The target is a DUF6894 family protein from Phyllobacteriaceae, possibly a single domain of it.

Target sequence: MPRYFFHVAGECARTAANSDIELPDPNAAWSEAITTCGEMIKDLDGTLPIGTDWKMEVADDDGPIFVISVRSARLR

Starting antibody Fv, numbered sequentially along each chain: VH: EVKLVESGEGLVKPGGSLKLSCAASGFTFKDYRMSWVRQTPEKRLDWVAYIFRGVGFAYYADTVKGRFTISRDNARNTLYLQMSSLKSEDTAMYYCTRTEKPEKTFIMDVWGTGTTVTVSS VL: DIVMTQSQKFMSTSVGDRVSVTCKASQNIISKLAWYQQKSGQSPKVVIYSASNRYSGVPDRFTGSGSGTDFTLTISNVQSEDLAEYFCHQSYDFPWTFGGGTKLEIK

Predicted starting complex, target first:
Amino acid sequence: MPRYFFHVAGECARTAANSDIELPDPNAAWSEAITTCGEMIKDLDGTLPIGTDWKMEVADDDGPIFVISVRSARLR
Amino acid sequence: EVKLVESGEGLVKPGGSLKLSCAASGFTFKDYRMSWVRQTPEKRLDWVAYIFRGVGFAYYADTVKGRFTISRDNARNTLYLQMSSLKSEDTAMYYCTRTEKPEKTFIMDVWGTGTTVTVSS
Amino acid sequence: DIVMTQSQKFMSTSVGDRVSVTCKASQNIISKLAWYQQKSGQSPKVVIYSASNRYSGVPDRFTGSGSGTDFTLTISNVQSEDLAEYFCHQSYDFPWTFGGGTKLEIK
């Protein structure tokens, strides 16, 4: 199976994201990224700071494929 | 019966490496978050590492970051802790734990029996 | 890191008494605190989560209270089987941290 690399960077990136995993295809990698991002946000229990800016990047051996950006801002 | 059994105990010199394993049974391993917690000879409890239900993401205590890697094999119901660049302060009983989040608090609701790591020259 | 302080290392009590174990966080952790019991020769077991909720199977003589920075585990009508070390634990922020422990002795 192809190998994918997951990296989290930004304000909430306290983890050493160790995310070298084998998945069947890019759709599986995208689904894993979405699920993990959702779980990380849910674990904050509604306390996500306004002004949050972090990213999850997914790559394979050829380089970056996807990014999920989580940003919040006060508009008033 | 929910059960966690650690293995891989060892006596190593400073700078050495060791890999711990934890066999899980009696529950659907892939549906649970997992952690490693250690207890020093002085009986202090130190959380070491936490891993999500998937295979991608982990959090580490600052004292082990960059030296330890938590991983899991959901097909084999096994949790791992790869330890490298070991120091004397890593000497402890290492517990595998199942992690839950009831009512917005993370807890270790199931603990293994522990495996001993000794780092000395 | 959030420091969890249990100022009393040892406490002595008698069967039937009421005892309180305290834990202070170095910053506001809301109610993201758990209490663990460890009997000699055994692995720790969770007894209280979210500061005040008893874990399944825990006797109702165990009561957790507090929020913010000051937390208390109260054991009423202490029994001989309550001889153990008690640790508080915060899961508000990584790294998760334990208190230093309080050893309860039963006379």

All structures and changes in binding described here are computed, not measured.

By the model's reckoning, heavy-chain p.Phe106Leu binds more weakly than the starting design, which remains the current lead. Leucine rests against target Asp43 in place of this CDR-H3 phenylalanine, but heavy-chain Lys101 loses its salt bridge to Asp43, and heavy-chain Lys104 leaves target Asp45. New hydrogen bonds nearby apparently do not compensate. The ring may help position the loop.

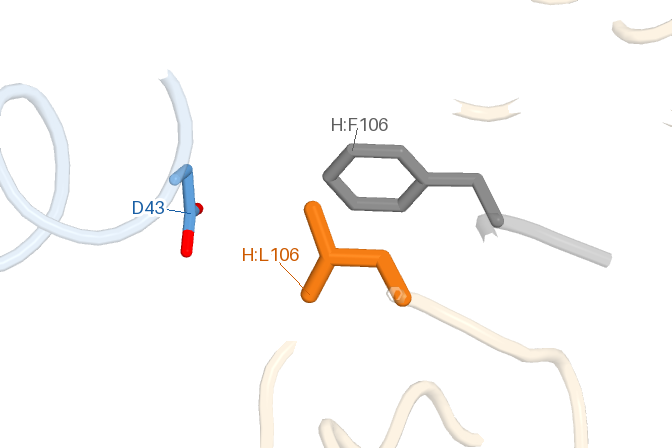
Heavy-chain p.Phe106Leu beside target Asp43, with the old side chain gray, the new one orange and target residues blue. Dashes in these pictures mark polar contacts in a single prediction; the text follows the consensus of the predictions, so the two can differ.

Heavy-chain p.Phe52Arg is expected to strengthen the complex and becomes the current lead. In CDR-H2, phenylalanine lies against target Glu39 and Met40. Arginine keeps the Met40 contact and forms salt bridges with target Glu39 and Asp43. A long, positively charged side chain plausibly suits this helix face, where methionine sits among acids.

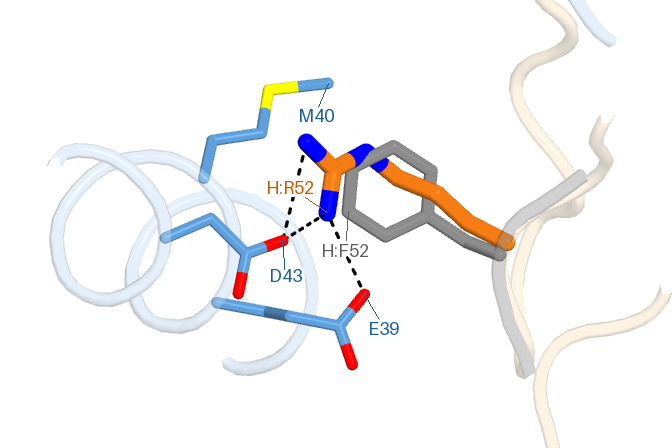
Heavy-chain p.Phe52Arg with target Glu39, Met40 and Asp43.

Between the current lead and heavy-chain p.Arg53Gly, the better predicted binder is the lead. This CDR-H2 arginine lies along target Glu39 and pairs with its charge. Glycine has no side chain and makes no lasting contact, which probably explains the loss.

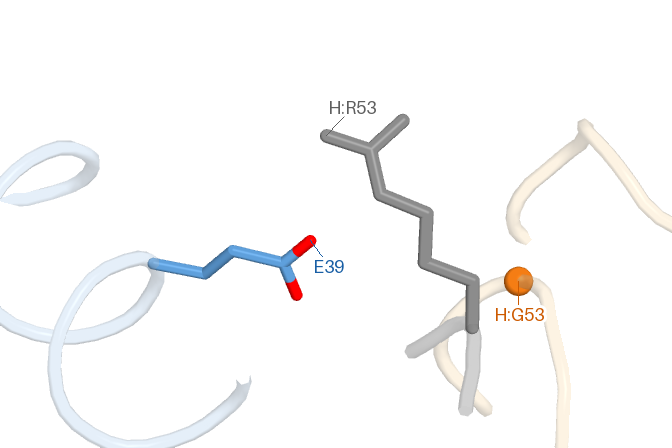
Heavy-chain p.Arg53Gly with target Glu39.

Relative to the current lead, heavy-chain p.Arg52Glu weakens the modelled interaction, so arginine stays. The salt bridges to target Glu39 and Asp43 give way to a carboxylate close to both acids, and the contact with target Met40 disappears. Repulsion between like charges is the likely cost.

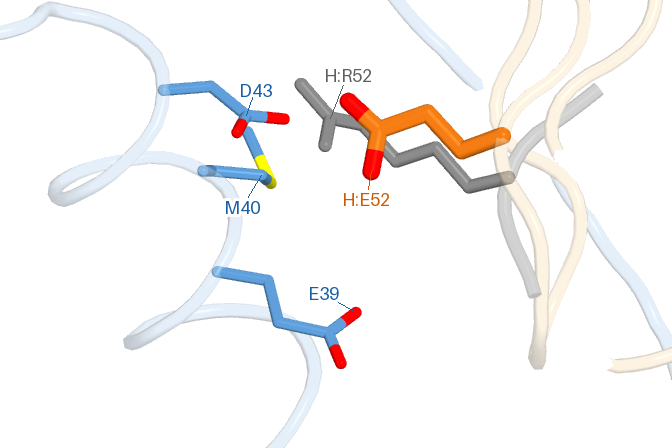
Heavy-chain p.Arg52Glu with target Glu39, Met40 and Asp43.

In predicted binding, heavy-chain p.Ala58Lys roughly parallels the current lead and is not kept. The CDR-H2 alanine makes a backbone-to-backbone hydrogen bond with target Ala16, whereas lysine only grazes target Ala17 and Asn18. The added charge finds no acidic partner and seems to offer nothing.

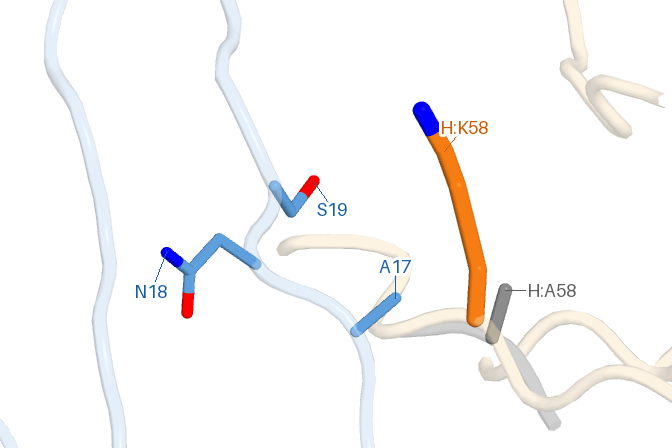
Heavy-chain p.Ala58Lys near target Ala17, Asn18 and Ser19.

The model rates heavy-chain p.Tyr59Val about as good a binder as the current lead, which stands. The CDR-H2 tyrosine leans on Arg14 and Thr15 in a target loop, and the shorter valine scarcely reaches them. That packing appears to contribute little.

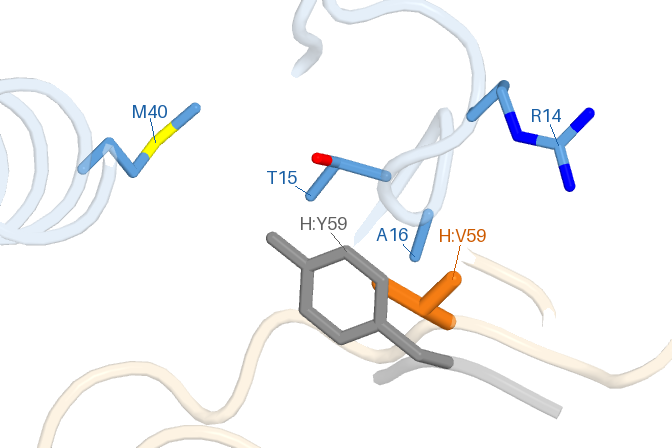
Heavy-chain p.Tyr59Val with target Arg14, Thr15, Ala16 and Met40.

Heavy-chain p.Tyr59Trp is expected to weaken the complex and is dropped. Tryptophan keeps the contact with target Arg14 and trades Thr15 for Met40, while heavy-chain Arg33 loses its packing and salt bridge with target Glu39. Since valine is tolerated, the extra bulk may be disturbing the neighboring charge pairs.

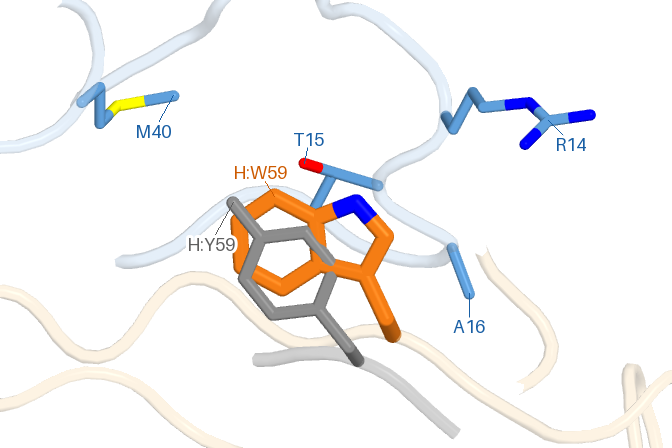
Heavy-chain p.Tyr59Trp with target Arg14, Thr15, Ala16 and Met40.

Of the current lead and heavy-chain p.Lys104Arg, the model favors the mutant, which takes over as lead. Both side chains at this CDR-H3 position lie against target Asp45, and no new salt bridge appears. Arginine's broad guanidinium group may suit the acidic loop, but the contacts do not explain the gain.

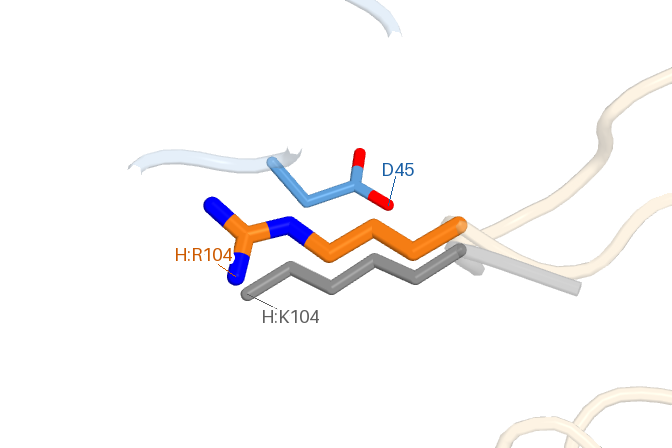
Heavy-chain p.Lys104Arg with target Asp45.

Compared with the current lead, light-chain p.Lys32Leu makes the predicted interaction far weaker and is rejected. The CDR-L1 lysine forms a salt bridge with target Asp45, which leucine cannot do. The mutant cannot be placed reliably on the target, so its contacts are unknown, but the charge pair may be an important anchor.

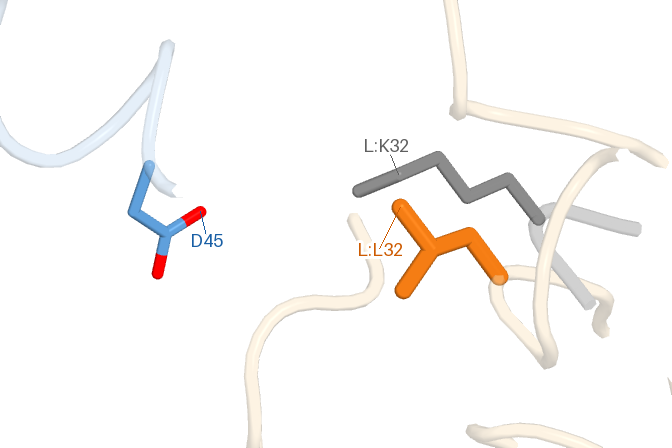
Light-chain p.Lys32Leu with target Asp45.

The computed binding of light-chain p.Phe94Leu roughly matches that of the current lead, and phenylalanine stays. In the starting design this CDR-L3 residue hydrogen-bonds to target Arg14 through its backbone. By now neither side chain holds a consistent target contact, which fits the even outcome.

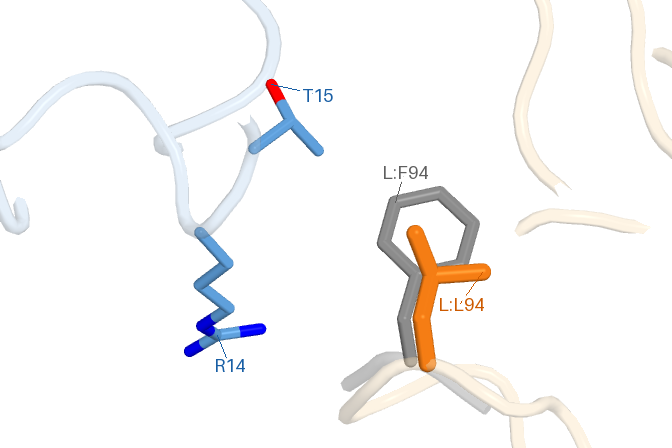
Light-chain p.Phe94Leu near target Arg14 and Thr15.

By the model's estimate, heavy-chain p.Arg53Val is a weaker binder than the current lead and is set aside. Valine merely brushes target Thr36 and Glu39, giving up arginine's packing and salt bridge with Glu39. Small gains at heavy-chain Arg52 and Val55 evidently fall short. As with glycine, the missing reach and charge are the probable cause.

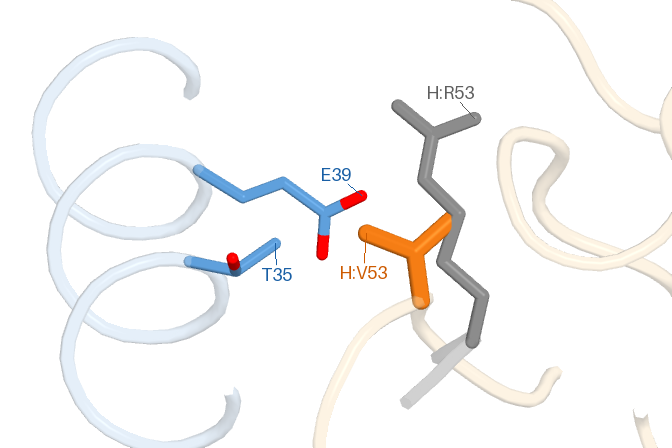
Heavy-chain p.Arg53Val with target Thr35 and Glu39.

Heavy-chain p.Gly54Arg + heavy-chain p.Phe57Ile + light-chain p.Asp93Asn is expected to strengthen the complex, and all three changes enter the current lead. In CDR-H2, glycine hardly meets the target, while Arg54 forms a salt bridge with target Glu32. Ile57 keeps phenylalanine's contacts with the hydrophobic target strand residues Phe6, Val8 and Met56, but sheds those with Ala17, Asn18, Ser19, Thr36 and Met40. In CDR-L3, Asn93 loses aspartate's salt bridge to target Arg14, which pairs with heavy-chain framework Asp62 instead. The added charge pair on the helix could help, but no single change can be credited.

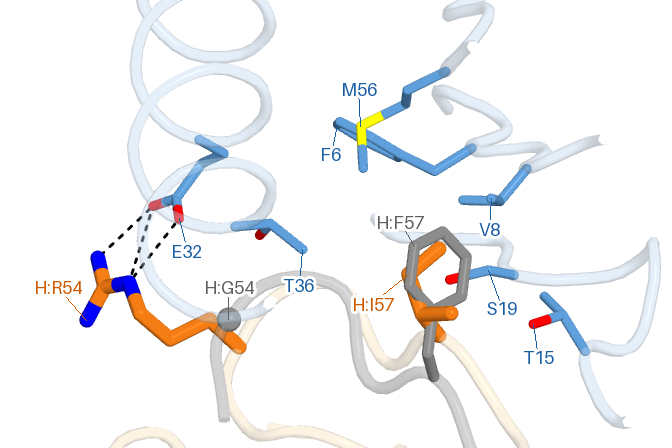
Heavy-chain p.Gly54Arg + p.Phe57Ile with target Phe6, Val8, Thr15, Ser19, Glu32, Thr36 and Met56.

Between the current lead and light-chain p.Ile30Gly, neither is clearly the better predicted binder, so the lead is retained. This CDR-L1 position has no persistent target contact as isoleucine or glycine, so removing the side chain probably leaves the interface much as it is.

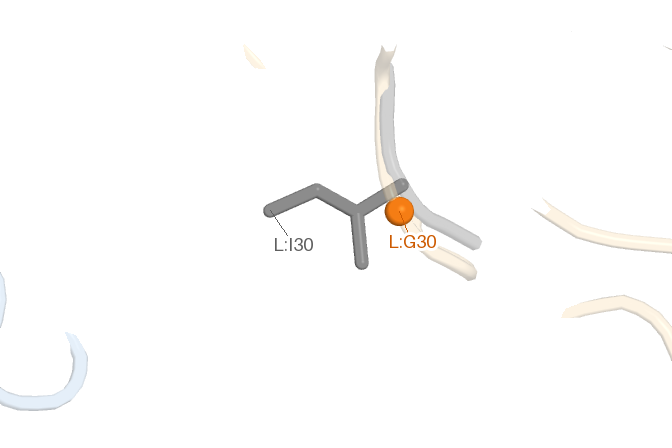
Light-chain p.Ile30Gly, with no target residue close enough to draw.

Against the current lead, heavy-chain p.Gly56Glu makes the modelled interaction much weaker and is discarded. The CDR-H2 glycine just skims target Ser19, and glutamate gains a backbone hydrogen bond to it. However, heavy-chain Arg33 loses its salt bridge to target Glu39, heavy-chain Arg52 leaves target Met40, and heavy-chain Ile57 leaves target Phe6. The loop may need glycine's small size and backbone freedom, and a negative charge may also be unwelcome.

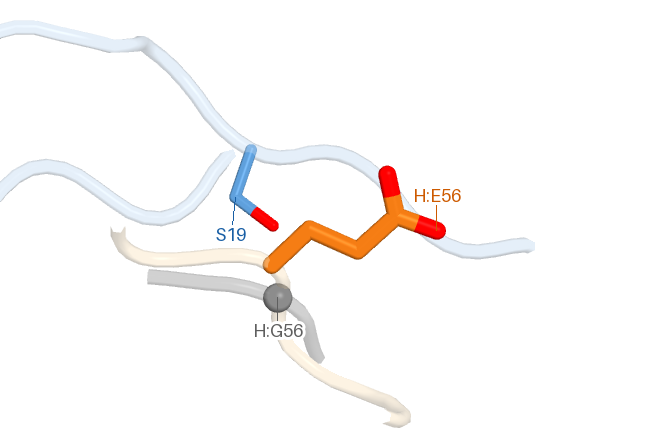
Heavy-chain p.Gly56Glu with target Ser19.

In predicted binding, heavy-chain p.Arg33Leu falls far short of the current lead, which is kept. The CDR-H1 arginine packs against target Glu39 and bridges to both Glu39 and Asp43, while leucine makes no stable contact. Heavy-chain Arg54 and Lys101 pick up salt bridges to those acids without rescuing the mutant. This suggests that the placement of a positive charge matters as well as its presence.

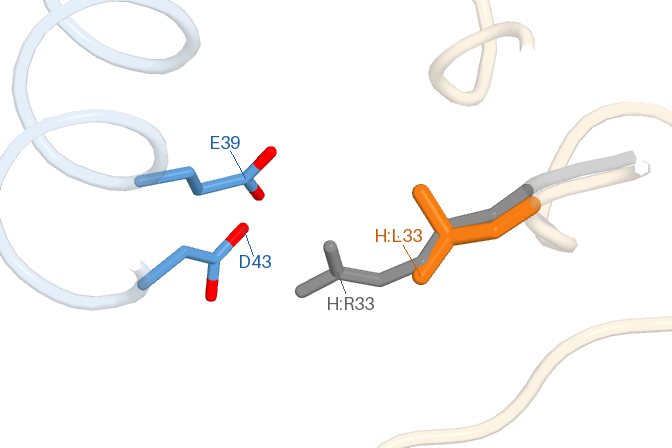
Heavy-chain p.Arg33Leu with target Glu39 and Asp43.

According to the model, heavy-chain p.Phe106Tyr binds about as well as the current lead and is not adopted. Where phenylalanine packs against target Asp43, tyrosine hydrogen-bonds to it, with no evident net benefit. Alongside the weaker leucine mutant, this points to the aromatic ring as the useful feature.

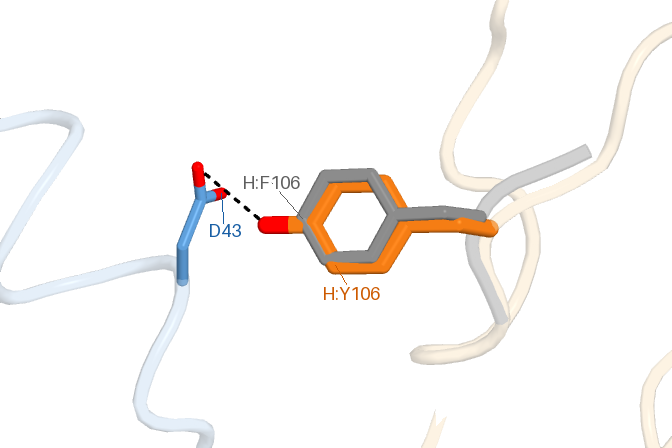
Heavy-chain p.Phe106Tyr with target Asp43.

Heavy-chain p.Val55Gln is expected to weaken the complex greatly and is not carried forward. The CDR-H2 valine sits against target Phe6 and Glu32, with its backbone hydrogen-bonded to target Ser19. Glutamine makes only glancing contact with target Ile21 and Glu32, and the antibody shifts position. Despite some new contacts, heavy-chain Arg33 loses its salt bridge to target Glu39, and heavy-chain Arg52 loses target Met40 and Asp43. A longer, polar side chain seems unable to seat the loop as valine does.

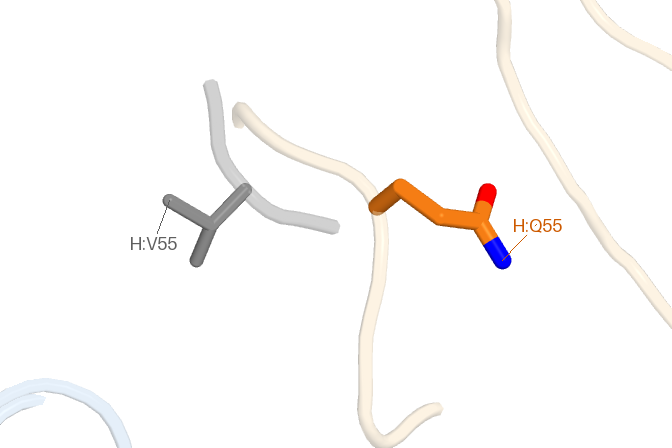
Heavy-chain p.Val55Gln, with the old binder laid onto the new pose and no target residue close enough to draw.

The best design overall carries heavy-chain p.Phe52Arg + p.Gly54Arg + p.Phe57Ile + p.Lys104Arg and light-chain p.Asp93Asn. It is predicted to bind far better than the starting design, with moderate confidence in the modelled interface.

Final sequence: VH: EVKLVESGEGLVKPGGSLKLSCAASGFTFKDYRMSWVRQTPEKRLDWVAYIRRRVGIAYYADTVKGRFTISRDNARNTLYLQMSSLKSEDTAMYYCTRTEKPERTFIMDVWGTGTTVTVSS VL: DIVMTQSQKFMSTSVGDRVSVTCKASQNIISKLAWYQQKSGQSPKVVIYSASNRYSGVPDRFTGSGSGTDFTLTISNVQSEDLAEYFCHQSYNFPWTFGGGTKLEIK

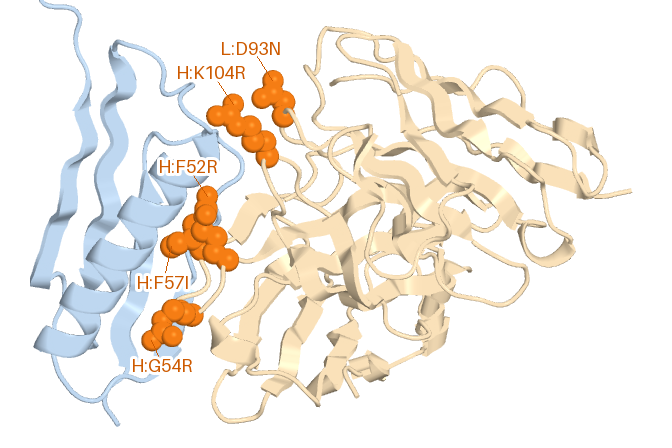
The whole final complex, with the target pale blue, the binder pale orange and side chains that differ from the start as orange spheres.

The predictions favor a binder that places long, positively charged side chains along the target's acidic helix and adjoining loop. Heavy-chain Arg33, Arg52 and Arg53 converge on target Glu39, with Arg33 and Arg52 also reaching Asp43. Heavy-chain Arg54 extends the pattern to target Glu32, though its individual contribution is untested. Target Asp45 pairs with light-chain Lys32 and heavy-chain Lys101, and beside it arginine is preferred to lysine at heavy-chain position 104.

The predictions also favor an aromatic ring at heavy-chain position 106, against target Asp43, and a compact CDR-H2 tip with Val55 and Gly56. A hydrophobic residue at heavy-chain position 57 covers target Phe6, Val8 and Met56 in both the starting and final designs. Heavy-chain position 58 and light-chain positions 30 and 94 tolerate the changes tried. The models argue against removing the basic anchors, putting an acid at heavy-chain position 52, giving heavy-chain position 55 or 56 a longer polar side chain, and enlarging heavy-chain Tyr59 to tryptophan.